How does a small protein grip a site where greasy aromatic rings sit beside polar backbone groups and acidic side chains? Covering the rings is favorable, but any polar group stripped of water needs a new partner. That is the problem this acyl-CoA thioesterase from a Gammaproteobacteria bacterium poses for a 72-residue minibinder. Nothing here is tested at the bench: structures and binding effects alike are computed.

Target sequence: MGDNDQRLLRSDVGEPTVRMMAMPKDANWLGDIFGGWLMSHADIAGAVLAYRRARGKVVTVGVKEFDFSSPVYIGDVVTFFTRITRTGRTSLTVHVRVFAERPGALPGDYIEVASGSFVYVHVDDFGKSVQLPEL

Starting binder: QRLEIEISKKGISAERLKKNIKKMMKLLGEDHKELKKEAEKVLETDNIVKLFKMMGELEKELGPKVIVRYVS

Co-folded model of the target and the binder:
Amino acid sequence: MGDNDQRLLRSDVGEPTVRMMAMPKDANWLGDIFGGWLMSHADIAGAVLAYRRARGKVVTVGVKEFDFSSPVYIGDVVTFFTRITRTGRTSLTVHVRVFAERPGALPGDYIEVASGSFVYVHVDDFGKSVQLPEL
Amino acid sequence: QRLEIEISKKGISAERLKKNIKKMMKLLGEDHKELKKEAEKVLETDNIVKLFKMMGELEKELGPKVIVRYVS
Repeated sequence: MGDNDQRLLRSDVGEPTVRMMAMPKDANWLGDIFGGWLMSHADIAGAVLAYRRARGKVVTVGVKEFDFSSPVYIGDVVTFFTRITRTGRTSLTVHVRVFAERPGALPGDYIEVASGSFVYVHVDDFGKSVQLPEL
Repeated sequence: QRLEIEISKKGISAERLKKNIKKMMKLLGEDHKELKKEAEKVLETDNIVKLFKMMGELEKELGPKVIVRYVS
């Protein structure tokens, strides 16, 4: 397994901003992880990237085209990959792709379980939108 | 009797999520006063992330009384 293959894969999907294990408390009575758990953590992952770019406070103002493509189960290691896809004057759109690694899977054996885009706005301490800083 | 909810890309809007939350709240009893209060507050917002999180909390409390299915 070459480093180039892993680097190209990560480059294609963005940064692995959040990684965590799905726990029994986050699952319904059938053992499927709640969609709200996925959505909440996808938002957190997007906000981390947006916060870094804004070098300051951001607020979530929208969710676009969120898709739940495969179930997540208890014991899955879930990784949220993020990349900025649009930069406006005060806003950032972050695309989040979510992958699960099943218990016992080989390293790097991911299944895409969800994806979507989140819109964040850079704000001051009073909640007023402000221009994003220069790169 | 089991409440069945389907979520699709077209079903991801604050309006539709609120309708689903209201259906789930009807299954709550008197011993769920705090959860009802939390849900009522979340219903005052159009924040999709908060609405989805509330659906998960309701789904957890209701257990087999509800199934939420995600379709493409």

Each variant is built on the best design so far, the incumbent, and compared with it. Residues belong to the binder unless marked as the target's.

## E59D

Problem: E59, in helix 3, hydrogen-bonds to target N28 and rests against target N28 and F34. Suppose we swap in aspartate. Would that be an upgrade for predicted binding?

Solution: No, a downgrade. D59 keeps target F34 but loses target N28, probably because the shorter chain cannot reach. Elsewhere, Y70 loses its hydrogen bond to target G35, while S72 gains a backbone bond with target F68.

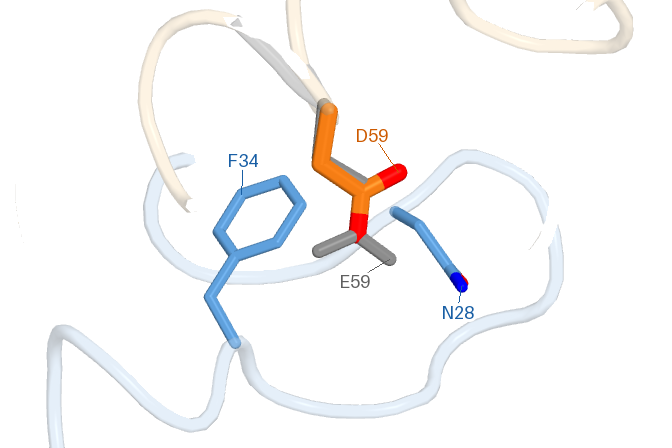
E59D beside target N28 and F34, with the old side chain gray, the new one orange and target residues blue. Dashes in these pictures mark polar contacts in a single prediction; a bond that most other predictions lack is treated as absent in the text.

## F52W

Problem: F52, in helix 3, nestles against target G36, M39 and F68. Is the F52W variant predicted to bind more strongly than the incumbent, or more weakly?

Solution: Far more weakly, with no reliable placement on the target. The larger indole probably overfills a space that suits a phenyl ring.

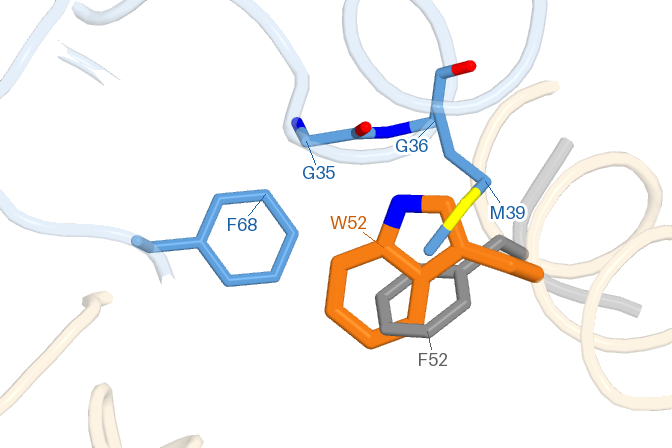
F52W with target G35, G36, M39 and F68.

## E15K

Problem: E15, in helix 1, has no lasting contact with the target. What is the predicted binding outcome of E15K?

Solution: No meaningful shift. K15 also stays off the target, though I12 picks up target F68. The reversed charge is probably too distant to matter.

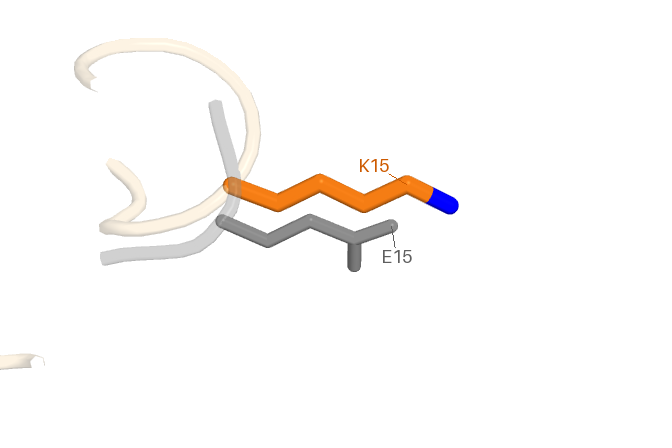
E15K, with no target residue close enough to draw.

## Y70W

Problem: Y70, in strand 2, lies against target G35 and F68 and hydrogen-bonds to that glycine's backbone. So if we introduce Y70W, does predicted binding go down?

Solution: Yes, it drops sharply, and the binder's position becomes uncertain. Tryptophan adds bulk and removes the hydroxyl, and either could be responsible.

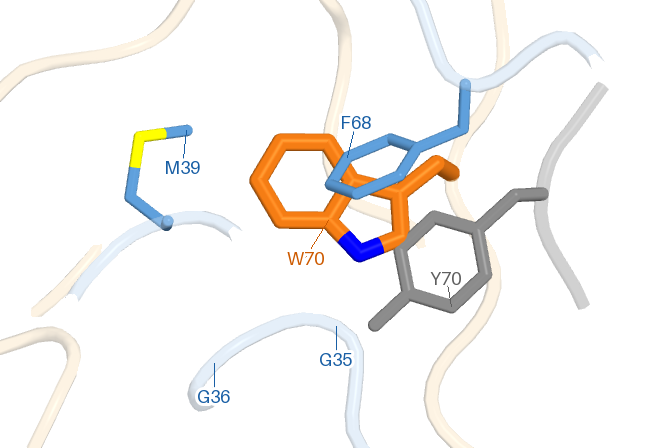
Y70W with target G35, G36, M39 and F68.

## F52K

Problem: Return to F52 and its neighbors, target G36, M39 and F68. Would lysine here be an upgrade?

Solution: No, a large predicted downgrade, without a dependable bound structure. Burying a charge on this nonpolar patch is probably costly. Taken with F52W, this suggests that both size and hydrophobicity matter.

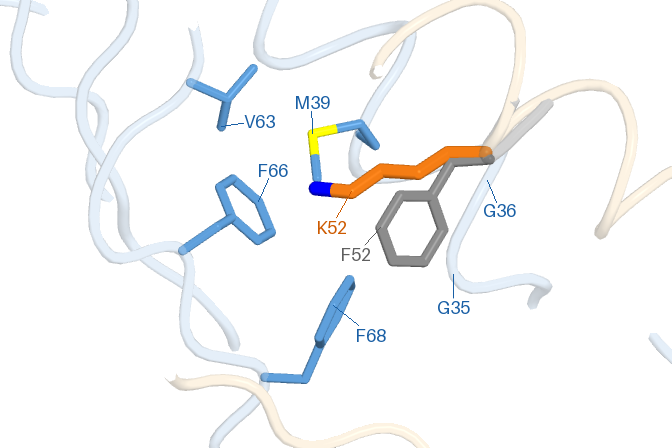
F52K laid onto the earlier design's pose, with target G35, G36, M39, V63, F66 and F68.

## K60Q

Problem: K60, in helix 3, hydrogen-bonds to the backbone of target K25 and leans on target F34. Which better describes K60Q in prediction, a stronger binder or a weaker one?

Solution: A weaker one. Q60 keeps both interactions and I12 gains target F68, so the contacts do not explain it. The lost positive charge may matter.

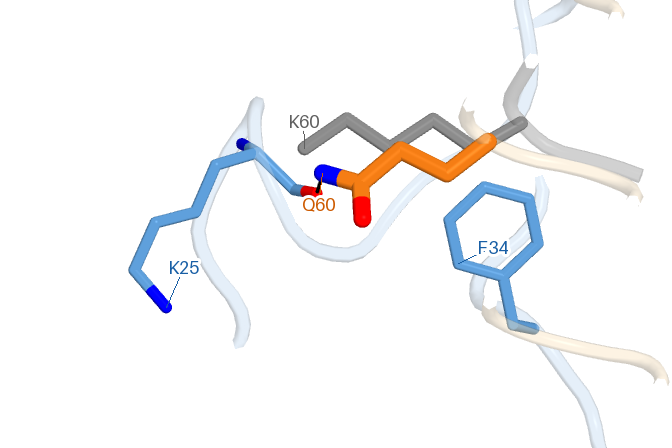
K60Q with target K25 and F34.

## E59A

Problem: E59 still touches target F34 and hydrogen-bonds to target N28. What does E59A do to predicted binding?

Solution: It brings a large reduction, and no trustworthy complex emerges. Alanine lacks both the carboxylate and most of the packing surface, which may be why it costs more than aspartate.

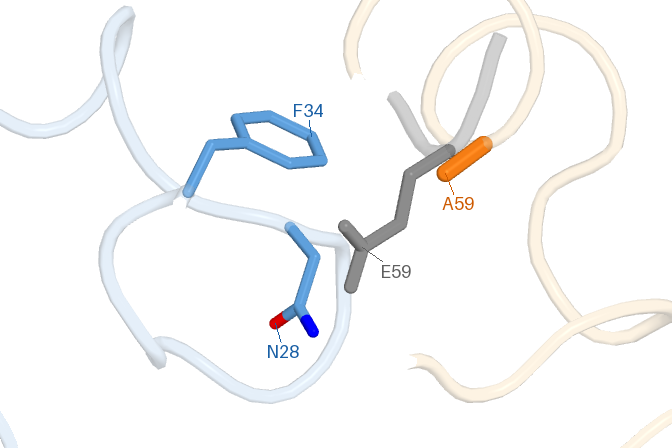
E59A with target N28 and F34.

## K53V

Problem: K53, in helix 3, only grazes target G36 and S40. If we introduce K53V, does predicted binding go down?

Solution: No, it goes up, and this variant replaces the starting design as the incumbent. V53 grazes the same residues, so the contacts offer no explanation. Perhaps removing a long, charged chain from the rim lowers the cost of shedding water.

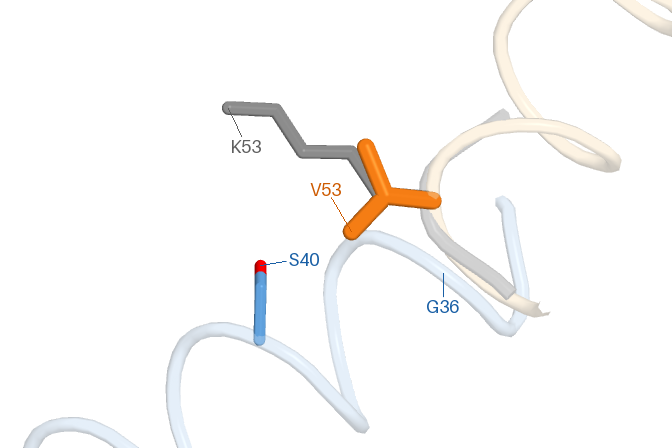
K53V with target G36 and S40.

## G56D

Problem: G56, in helix 3, just brushes target F34. Suppose we put aspartate there. Would that be an upgrade?

Solution: Yes, a large predicted upgrade, and G56D joins K53V in the incumbent. D56 presses against target F34 and G36 and hydrogen-bonds to the backbone of target G36 and W37. These last two lie at the start of a helix, where unpaired NH groups welcome a carboxylate, so D56 probably caps it. S72 also gains a hydrogen bond to target D67, while K60 loses its bond to target K25.

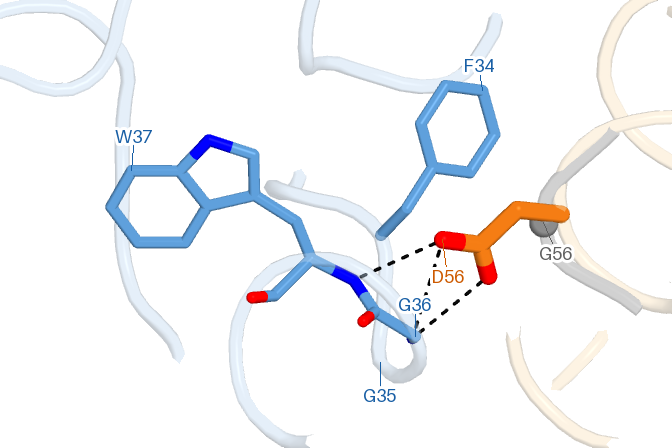
G56D with target F34, G35, G36 and W37.

## K65R

Problem: K65 sits in a loop without a consistent target partner. Is K65R a stronger or a weaker predicted binder than the incumbent?

Solution: Neither; it is expected to bind equivalently. R65 finds no partner either, and the same charge away from the interface presumably changes little.

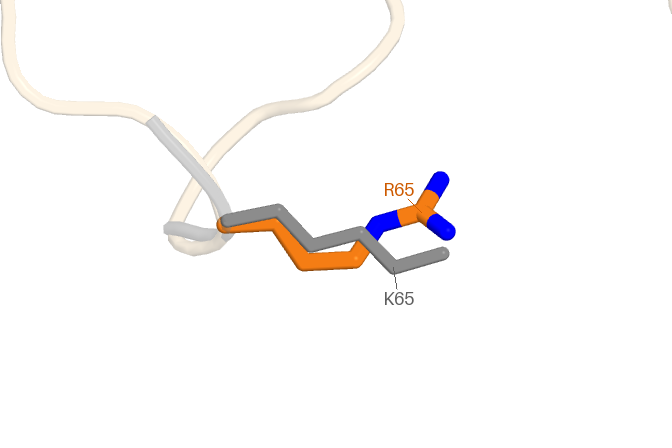
K65R, with no target residue within drawing range.

## I67A

Problem: I67, in strand 2, touches target W29. What is the predicted binding outcome of I67A?

Solution: No meaningful shift. A67 no longer holds that contact, which suggests it is dispensable.

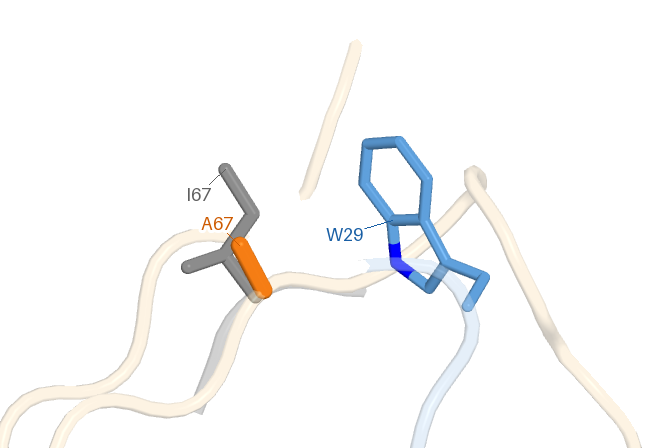
I67A with target W29.

## R2A

Problem: R2, in a loop at the binder's N-terminus, also rests on target W29. If we introduce R2A, does predicted binding fall?

Solution: No, it holds steady. A2 has no regular target contact, and I67 lets go of target W29 too. Both interactions appear peripheral.

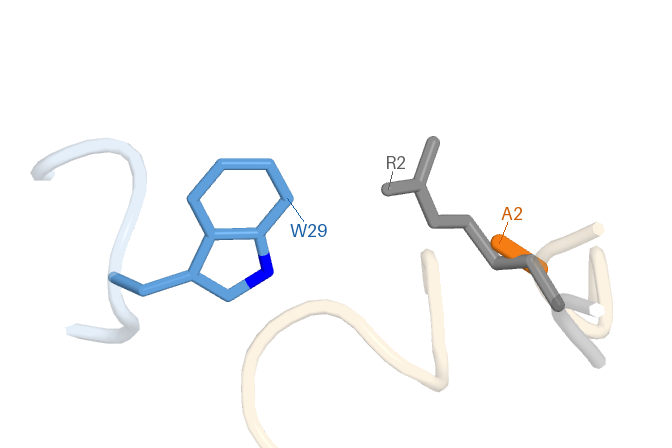
R2A with target W29.

## D56Y

Problem: D56 touches target F34 and G36 and bonds to the backbone of target G36 and W37. Would swapping in tyrosine be an upgrade?

Solution: No, a steep predicted downgrade. Y56 lies against target F34, G36 and W37 and hydrogen-bonds to target D26, but the backbone bonds vanish. So do the bonds from E59 to target N28 and from S72 to target D67, along with V49's contact with target S40. Aromatic packing apparently cannot replace the helix cap, and the ring may displace its neighbors.

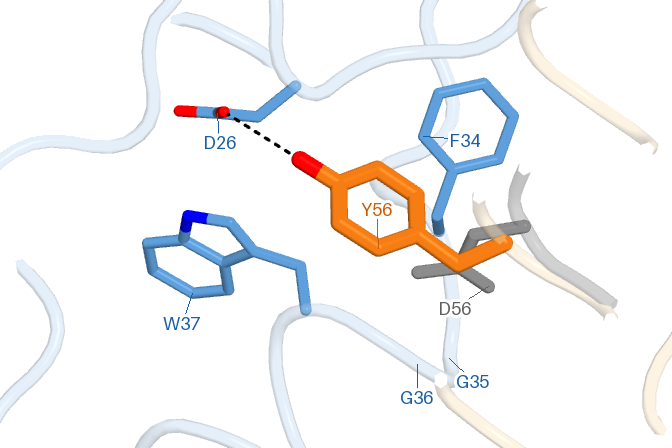
D56Y with target D26, F34, G35, G36 and W37.

## R2V

Problem: The incumbent still has R2 against target W29. Does R2V make a stronger or a weaker predicted binder?

Solution: Neither; the two come out about level. V2 loses the contact, as alanine does, supporting the view that this arginine contributes little.

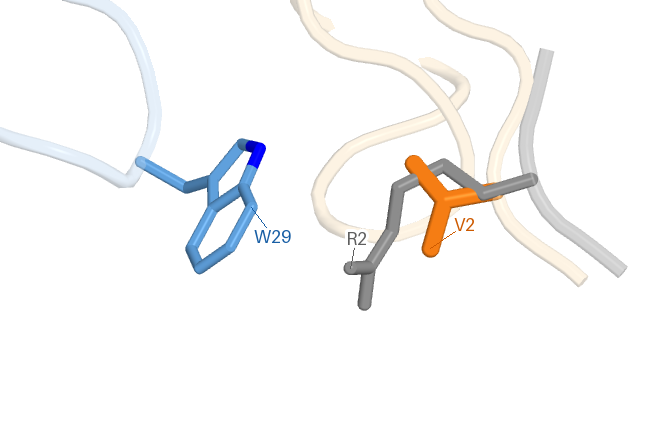
R2V with target W29.

## I12M

Problem: I12, in a loop, sits against target F66. How does I12M affect predicted binding?

Solution: There is no meaningful shift. M12 reaches both target F66 and F68, while F52 loses touch with target G36. These changes may offset each other, or may both be minor.

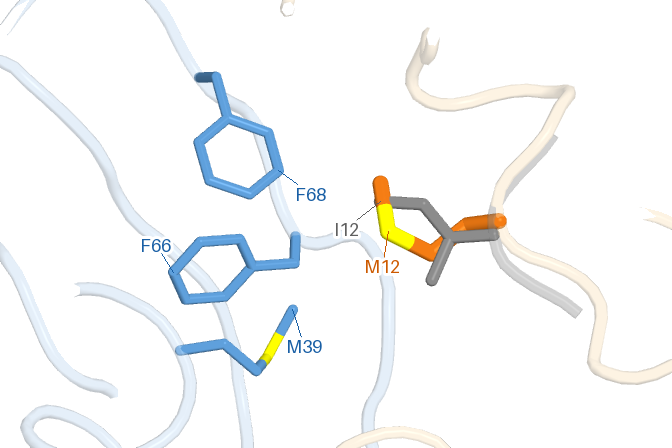
I12M with target M39, F66 and F68.

## I12L

Problem: Stay with I12 and its partner, target F66. If we introduce leucine, does predicted binding go down?

Solution: No, it holds steady. L12 keeps target F66, so this position seems to accept several similarly sized hydrophobic chains.

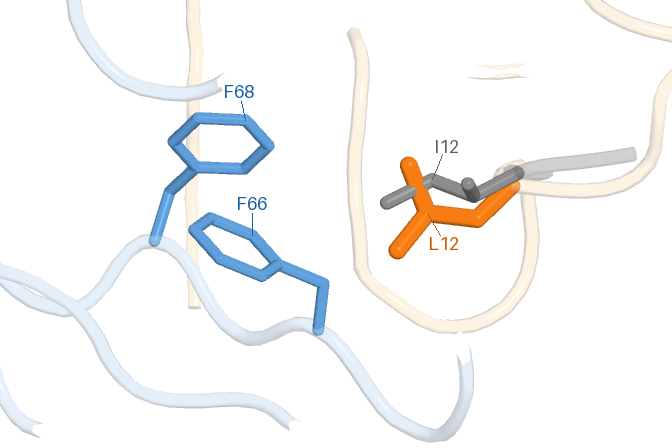
I12L with target F66 and F68.

## P64L

Problem: P64, in the loop between helix 3 and strand 2, lies against target W29. Suppose it becomes leucine. Is that an upgrade?

Solution: No, a major predicted downgrade. L64 still touches target W29, though S72 loses its bond to target D67. Local contacts explain little; proline's rigidity may shape the loop and position the strand beyond it.

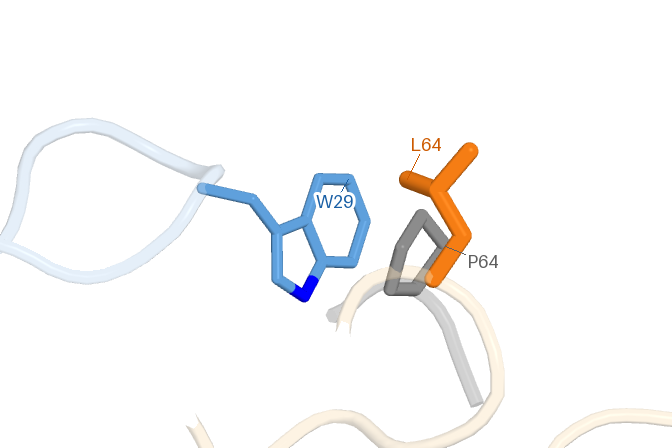
P64L with target W29.

## G63D

Problem: In the same loop, G63 hydrogen-bonds through its backbone to target W29. Which describes G63D in prediction, a stronger binder or a weaker one?

Solution: A much weaker one, with no convincing docked arrangement. The turn may need backbone angles that favor glycine, or may lack room for a charged side chain.

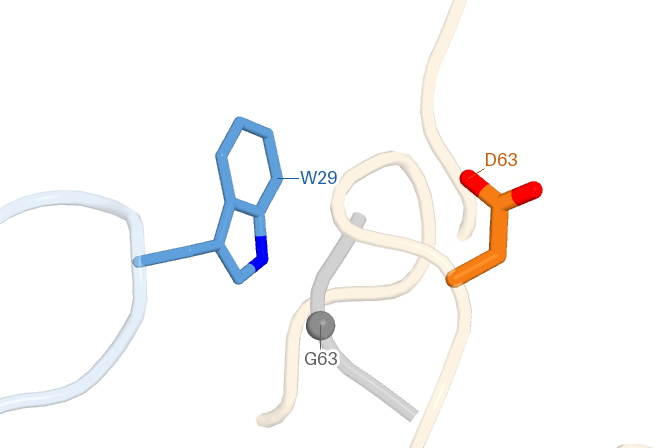
G63D laid onto the earlier design's pose, with target W29.

## S72I

Problem: S72, the binder's C-terminal residue, hydrogen-bonds to target D67. What is the predicted binding outcome of S72I?

Solution: A large reduction. I72 has no stable target contact, and other contacts shift. K9 trades packing against target D67 for a backbone bond with target F68, K10 meets target D67, F52 takes over from Y70 against target G35, and I67 leaves target W29. The serine hydroxyl may help keep this edge aligned.

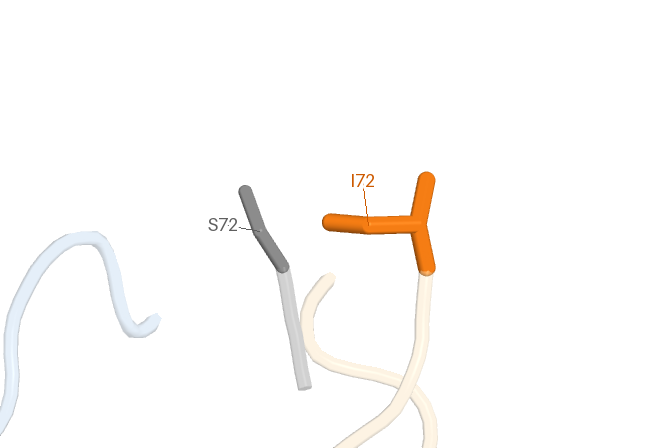
S72I, with the old binder laid onto the new pose and no target residue close enough to draw.

## What this target wants

The best design carries K53V and G56D, and is predicted to bind far better than the start.

Final binder: QRLEIEISKKGISAERLKKNIKKMMKLLGEDHKELKKEAEKVLETDNIVKLFVMMDELEKELGPKVIVRYVS

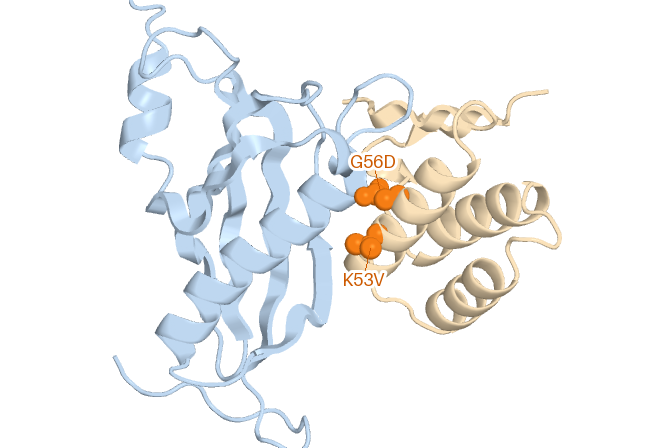
The final complex, with the target pale blue, the binder pale orange and the K53V and G56D side chains as orange spheres.

The predictions favor an interface built around helix 3: aspartate at 56 to meet the backbone of target G36 and W37, phenylalanine at 52 against target M39 and F68, and glutamate at 59 to reach target N28. They prefer valine to lysine at 53 and, in the starting design, lysine to glutamine at 60, though the contacts explain neither preference.

Beyond that helix, they favor keeping G63 and P64 beside target W29, Y70 against target G35 and F68, and the small, polar S72 near target D67. Positions 2, 12, 15, 65 and 67 tolerate the edits tried, without clear gain.

They argue against larger rings at 52 or 70, a positive charge at 52, tyrosine at 56, a shorter chain at 59 and a bulky hydrophobe at 72. Although the site is rich in aromatics, the largest predicted gain comes from giving its backbone a small, well-placed hydrogen-bond acceptor.